# Side-chain replacements in a nanobody designed against a Roadblock/LAMTOR2 domain-containing protein

The target was a Roadblock/LAMTOR2 domain-containing protein from Bdelloidea.

Target sequence: MTLPQLFAHIDGIEAVLVLDKDGTPILKLPTAEIVDQLDLQTIIPSAQTLQDQSQRTNLKKLKTIVTYWSARQIITYNVPPLVFIIAADTTVNTGALLNLYTDFQTIATENFTNKS

Starting nanobody (numbered sequentially, without an antibody scheme): QVQLQESGGGLVQAGGSLRLSCAASGRTSRISVMGWFRQAPGKEREFVAAISLKGGSTKYVDSVKGRFTISRDNSKNTVYLEMNSLKPEDTAVYYCGATKYPTDYPYLAEWYVYWGQGTQVTVSS

Predicted complex (target, then binder):
């Protein structure tokens, strides 16, 4: 499954943001304007703090962070070397969104394994 | 829910011109972008041109810039591809596609969930 296909497969996805290992946006779907209006960049420092603090735990690898907001849910997927962030309306089944982790692993592997 | 029908393909001499049409029917009010793709035998489907139905902005693959023009007729839900200065390498089946998403990446075929059956364009040398 490709990133544009997510929008066709799961009704209610509003935006996808992909960050590189340095936290720099490398992809904004469906448009940069739509992604920027959701102000997802303000959530990134909090997710990075949780990722940094997770190394002080016995819980091993932090995989996903889910936040629920009044108008939408936002899920951050830690898939090194990438971070994926999804905004979706509150009616989308959160478990279905969490299952996308394996799809994002495939996308990251196919696009970045040969360049490390 | 949306049906697309291409027309206007045919055989033309190199240097000639053709106009392709794509008529959309059904639940067309939600379409944001329409595009043209082409596929030659043994090759992957390739982006040609796209037009945003809201703002009218267009995008072209570099190999057709200056030769092809995409346009629309809002009253008929029809998109056109004016092809001038045709070359043998333009020979392909041309497909019309549509998506409800106003994407910055209209060249990615994965956005398009509605497709026509295709129309053959053959350019002889």
């Amino acid at each position: 499954m490709t990133l544009p296909q997510l929008f066709a497969h799961i009704d209610g996805i509003e935006a996808v943001l992909v960050l590189d290992k340095d936290g720099t946006p490398i992809l904004k779907l469906p448009t940069a304007e739509i992604v920027d209006q959701l102000d997802l960049q303000t959530i990134i420092p909090s997710a990075q703090t949780l990722q940094d603090q997770s190394q002080r735990t016995n819980l091993k690898k932090l995989k996903t962070i889910v936040t629920y907001w009044s108008a939408r849910q936002i899920i951050t997927y830690n898939v090194p070397p990438l971070v994926f962030i999804i905004a979706a309306d509150t009616t989308v089944n959160t478990g279905a969104l969490l299952n996308l982790y394996t799809d994002f692993q495939t996308i990251a592997t196919e696009n970045f394994t040969n360049k490390s | 829910q949306v049906q697309l029908q291409e027309s206007g393909g045919g055989l033309v001499q190199a240097g000639g011109s053709l106009r392709l049409s794509c008529a959309a029917s059904g639940r067309t009010s939600r379409i944001s972008v329409m595009g043209w793709f082409r596929q030659a035998p043994g090759k992957e489907r390739e982006f040609v041109a796209a037009i945003s139905l809201k703002g009218g902005s267009t995008k072209y693959v570099d190999s057709v810039k200056g030769r092809f023009t995409i346009s629309r007729d809002n009253s008929k839900n029809t998109v056109y591809l004016e092809m001038n200065s045709l070359k043998p390498e333009d020979t392909a089946v041309y497909y019309c596609g549509a998506t409800k998403y106003p994407t910055d990446y209209p060249y990615l075929a994965e956005w398009y969930v509605y497709w026509g059956q295709g129309t053959q364009v053959t350019v002889s040398s």

Nothing was measured in an assay; all structures and effects on binding were predicted by a model.

## CDR3 along the target's L27–A32 segment

The nanobody replacement T103→I was read as a probable loss in predicted affinity. T103, in the third complementarity-determining region (CDR3), had formed a hydrogen bond to the backbone of target P30, and the mutant could not be placed reliably. Isoleucine retains threonine's branching but has no hydroxyl, suggesting that this bond mattered.

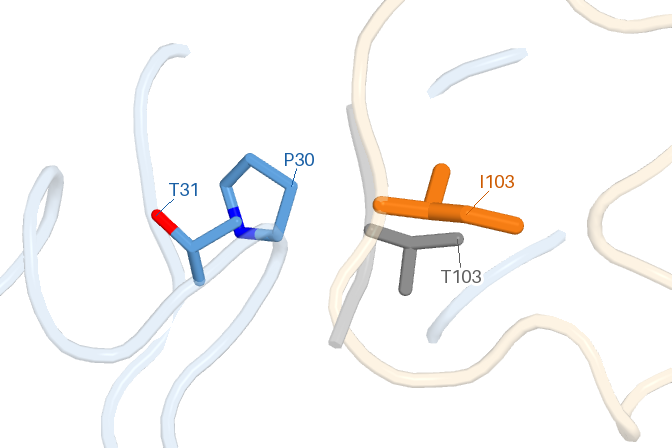
T103→I overlaid on the earlier pose, with the old side chain in gray, the new one in orange and target P30 and T31 in blue. Dashes in these pictures mark polar contacts in a single prediction; a bond that most other predictions lack is treated as absent in the text.

With D104→N and Y105→I together, modelled binding became worse. Binder D104 had packed against target T31 and hydrogen-bonded to the backbone at P30 and A32, while binder Y105 had rested on target L27 and L29. No dependable arrangement emerged for the mutant, and the loss could not be assigned to either replacement. The starting design remained the current lead.

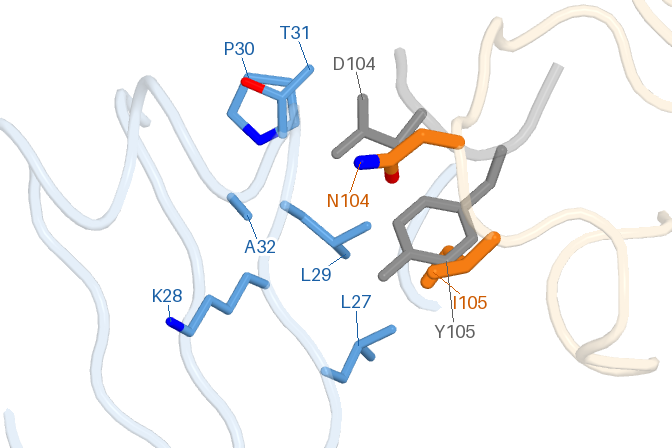
D104→N and Y105→I beside target residues L27 through A32.

## The target's N-terminus and the edge near T31

The replacement E110→D was classed as stabilizing for predicted binding. Binder E110 had lain against P4 and Q5 in the target's N-terminal helix. Aspartate preserved those contacts and added a hydrogen bond to target T2. It carries the same charge on a chain one methylene shorter, which probably positioned the carboxylate better. This mutant became the current lead.

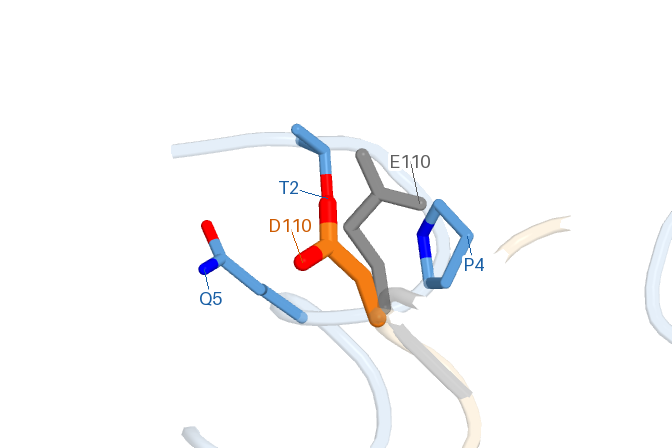
E110→D with target T2, P4 and Q5.

The P102→E mutant appeared, in the model, to bind more strongly than the current lead. Binder P102 had only grazed target P30, T31 and I34, and glutamate likewise just brushed P30 and T31. The replacement added a negative charge and removed proline's backbone constraint, but the contacts did not explain the gain. E102 was carried forward with D110.

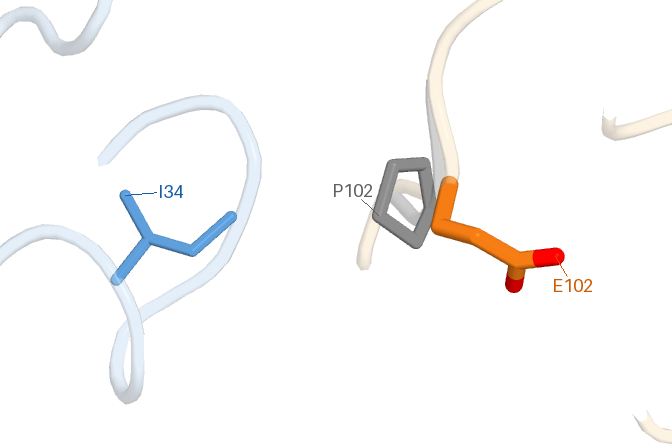
P102→E near target I34.

## The hydrophobic surface of helix and strand

The computed effect of W111→Y was a much looser hold on the target. Binder W111 had bridged target P4 and F7 in the helix, L29 in the strand and P30 in the adjoining loop. With tyrosine, the binding mode became uncertain. Its smaller ring and polar hydroxyl probably covered this nonpolar patch less well than the broad indole, and W111 was retained.

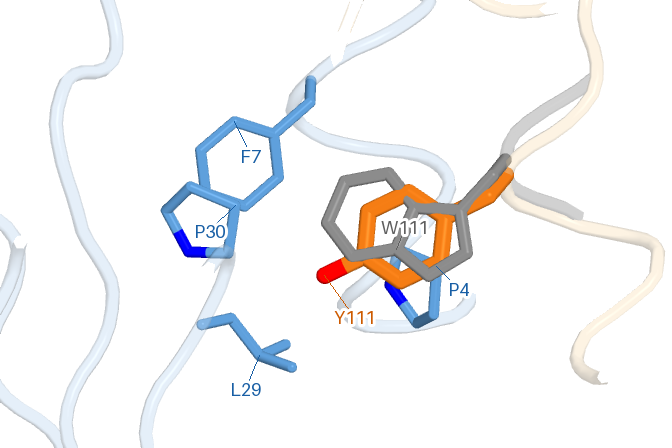
W111→Y among target P4, F7, L29 and P30.

For Y105→S, the prediction pointed to a large loss in affinity. The ring of binder Y105 had covered target L27 and L29, whereas serine made only marginal contact with L29. Alternate residues of a strand point the same way, so these leucines presented a shared hydrophobic face, for which serine was presumably too short and too polar.

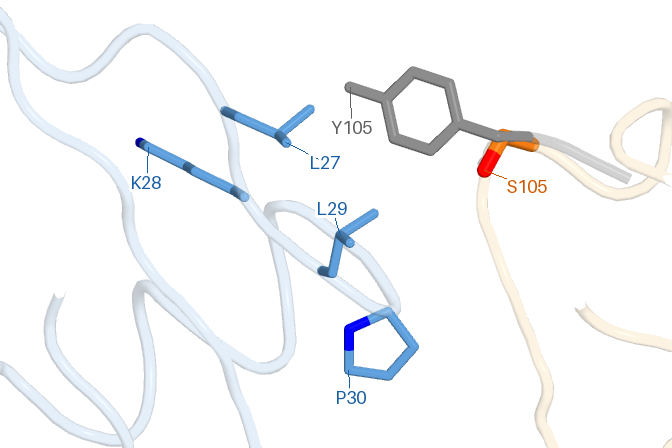
Y105→S opposite target L27, K28, L29 and P30.

In the case of Y105→E, predicted binding also became much worse. Glutamate is longer than serine, yet it too lost target L27 and scarcely reached L29. A flexible chain ending in a charge was apparently a poor substitute for a flat aromatic surface against the leucines. The current lead kept Y105.

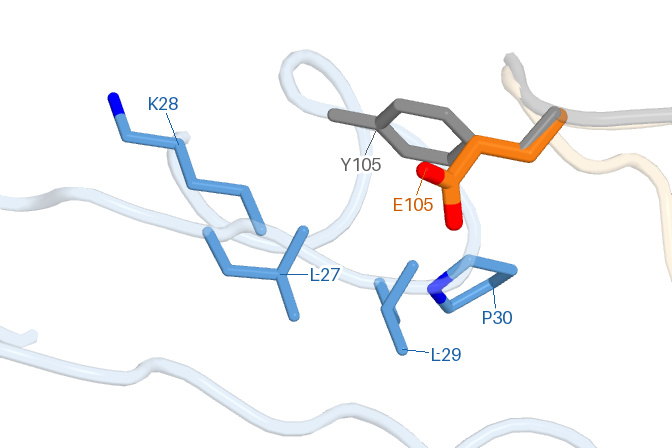
Y105→E alongside target residues L27 through P30.

## Around the target's P30–T31 loop

The model's verdict on E102→L was that it destabilized binding. Leucine, like the binder glutamate it replaced, merely skimmed target P30 and T31. The contacts therefore offered no clear explanation, although a hydrophobic side chain generally contributes little unless it becomes buried.

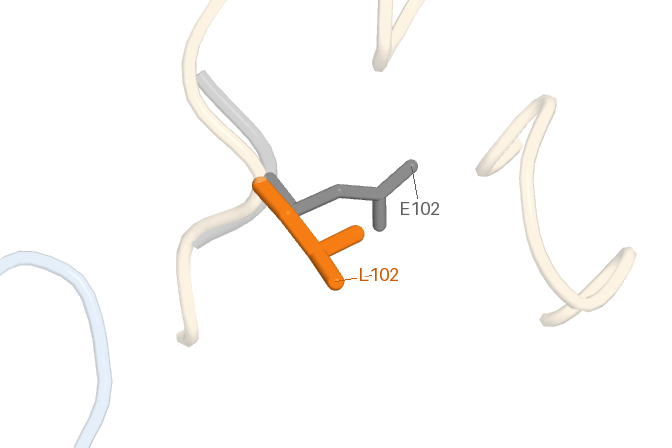
E102→L, with no target residue close enough to be drawn.

The T103→E mutant was expected to bind far less strongly than the current lead. Binder T103 had both packed against target P30 and hydrogen-bonded to its backbone, and no trustworthy placement was found with glutamate. A longer, charged side chain that cannot ordinarily donate a hydrogen bond probably suited this close approach poorly.

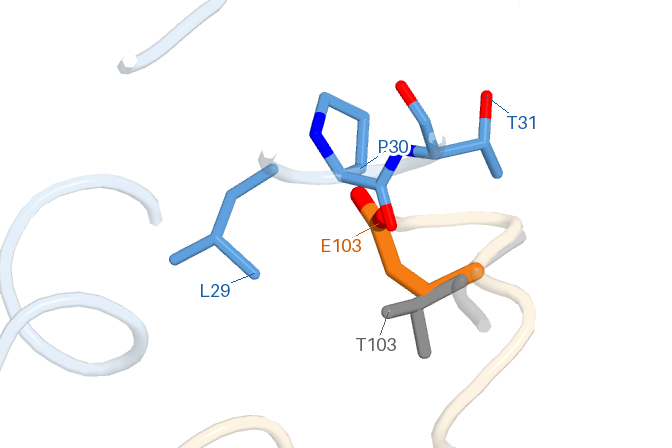
T103→E superimposed on the earlier pose, with target L29, P30 and T31.

The replacement E102→F loosened the nanobody's modelled hold. Phenylalanine settled against target T31, which glutamate had hardly touched, so added packing did not ensure a better design. One interpretation was that contact with a small, partly polar residue could not compensate for the lost charge or for exposure of the remaining ring.

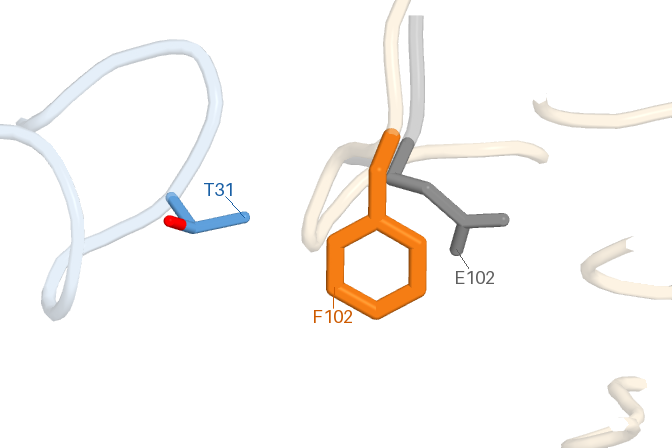
E102→F next to target T31.

E102→K was read as a large loss in predicted affinity. Lysine made the same glancing contacts with target P30 and T31 as glutamate, so these did not account for the result. Because reversing the charge cost more than removing it, an electrostatic preference at binder position 102 seemed plausible, although E102 formed no salt bridge with the target. Glutamate stayed in the current lead.

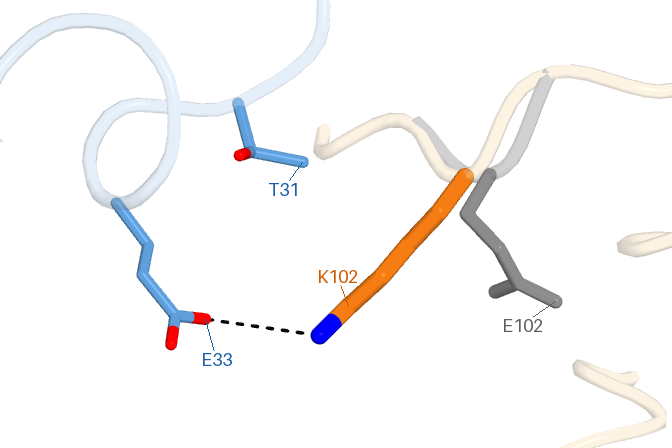
E102→K with target T31 and E33.

With T103→S, computed binding worsened. Serine still lay against target P30 but lost the hydrogen bond to its backbone, despite having a hydroxyl of its own. The methyl group of binder T103 may have held the hydroxyl in the required orientation. Together with the isoleucine result, this suggested that both the branch and the hydroxyl were useful, and threonine was retained.

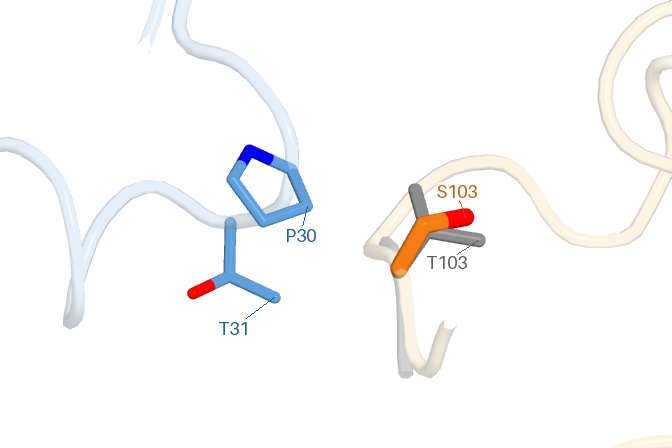
T103→S beside target P30 and T31.

## Beside the target's P4

The replacement L108→Y was classed as destabilizing for modelled binding. Binder L108 had sat at the fringe of target P4, and tyrosine packed against that proline more fully. The added contact did not explain the loss; the bulkier ring may have disturbed its CDR3 neighbours, since binder D110 and W111 already rested on the same proline. The replacement was not kept.

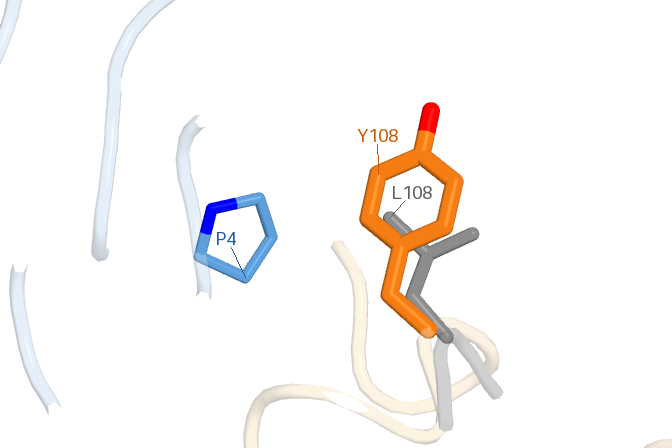
L108→Y near target P4.

## The target's backbone from P30 to A32

The D104→P mutant appeared, by prediction, to bind far less strongly than the current lead. Binder D104 had formed a backbone-to-backbone hydrogen bond with target P30, packed against T31 and hydrogen-bonded to the backbone of A32. The mutant's position on the target was unresolved. Proline lacks both an amide hydrogen and a polar side chain, and its ring restricts the backbone, any of which could have disrupted this pairing.

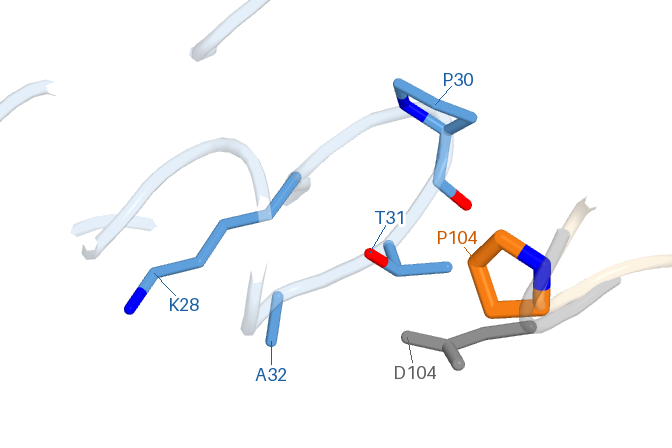
D104→P laid onto the earlier pose, with target K28, P30, T31 and A32.

The predicted effect of D104→N alone was a much looser hold. Although asparagine nearly matches aspartate in shape, it gave no reliable complex in which to trace the former contacts with target P30, T31 and A32. Target A32 lay at the start of a helix, where exposed backbone amides commonly favor a negative partner, so the charge of binder D104 was probably important.

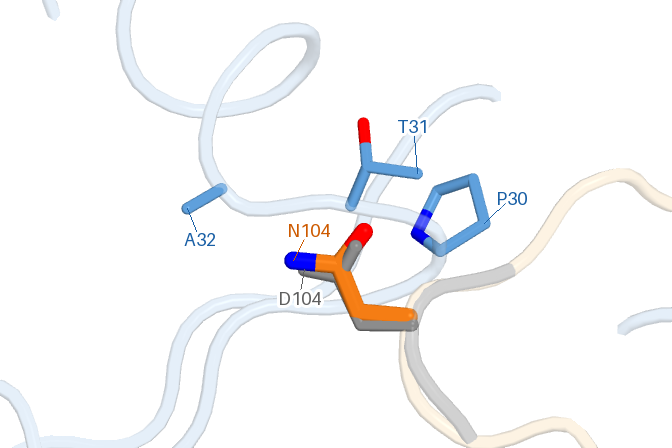
D104→N facing target P30, T31 and A32.

For D104→T, the model indicated a large loss in affinity. The binding mode was again ill-defined, and threonine's short, neutral side chain presumably could not reproduce the interaction of aspartate with the backbone of target A32. Every replacement tried at binder position 104 had removed the carboxylate, consistent with a need for that group. The current lead kept D104.

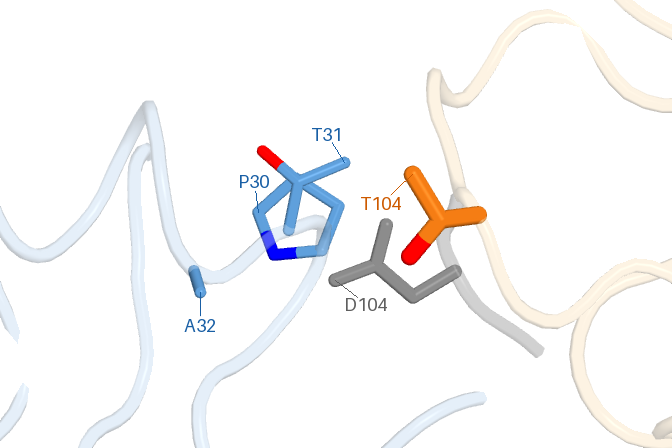
D104→T overlaid on the earlier pose, with target P30, T31 and A32.

## The target's F7–D11 region

When T99→V and Y101→M were combined, predicted binding improved. Binder position 99 made no persistent target contact with either residue. Binder Y101 had packed against target F7 and hydrogen-bonded to its backbone; methionine gave up that bond but lay against both F7 and P30. Binder K100, itself unchanged, gained packing against target A8 and a hydrogen bond to its backbone.

The flexible, nonpolar methionine may have let the loop settle closer, or valine may have altered its conformation from within. Neither replacement was tested alone, so neither could be credited separately. Both were carried forward.

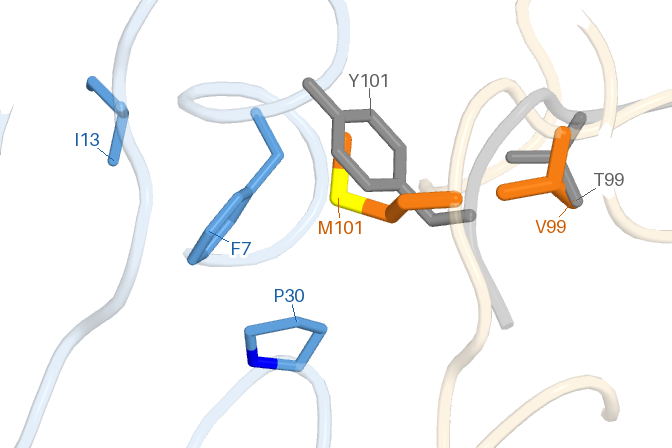
Y101→M and T99→V with target F7, I13 and P30.

## The interface as a whole

The best design combined T99→V, Y101→M, P102→E and E110→D. It was predicted to bind far better than the starting nanobody, and its interface was modelled with moderate confidence.

Final sequence: QVQLQESGGGLVQAGGSLRLSCAASGRTSRISVMGWFRQAPGKEREFVAAISLKGGSTKYVDSVKGRFTISRDNSKNTVYLEMNSLKPEDTAVYYCGAVKMETDYPYLADWYVYWGQGTQVTVSS

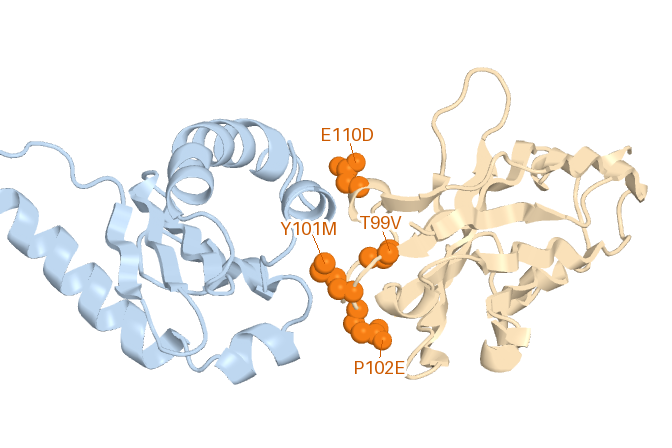
The whole final complex, with the target in pale blue, the binder in pale orange and side chains that differ from the start as orange spheres.

The predictions favored a CDR3 that combined hydrophobic coverage with precise hydrogen bonds to the target's backbone. Large aromatic side chains supplied the coverage: binder W111 across target P4, F7, L29 and P30, and binder Y105 over target L27 and L29. The target's P30–A32 segment favored threonine at binder position 103 and aspartate at 104, where even serine and asparagine, respectively, were inadequate substitutes.

Around this core, the model preferred a short acidic residue at binder position 110, beside target T2, and glutamate at the lightly contacting position 102. Binder M101, against target F7 and P30, was favored together with V99. Binder K100 formed a salt bridge with target D11, and binder V113 rested on target A8, though neither was varied.

The predictions argued against smaller or more polar residues at binder positions 105 and 111, loss of the branched hydroxyl side chain at 103 or the carboxylate at 104, tyrosine at 108, and hydrophobic or, especially, positively charged side chains at 102.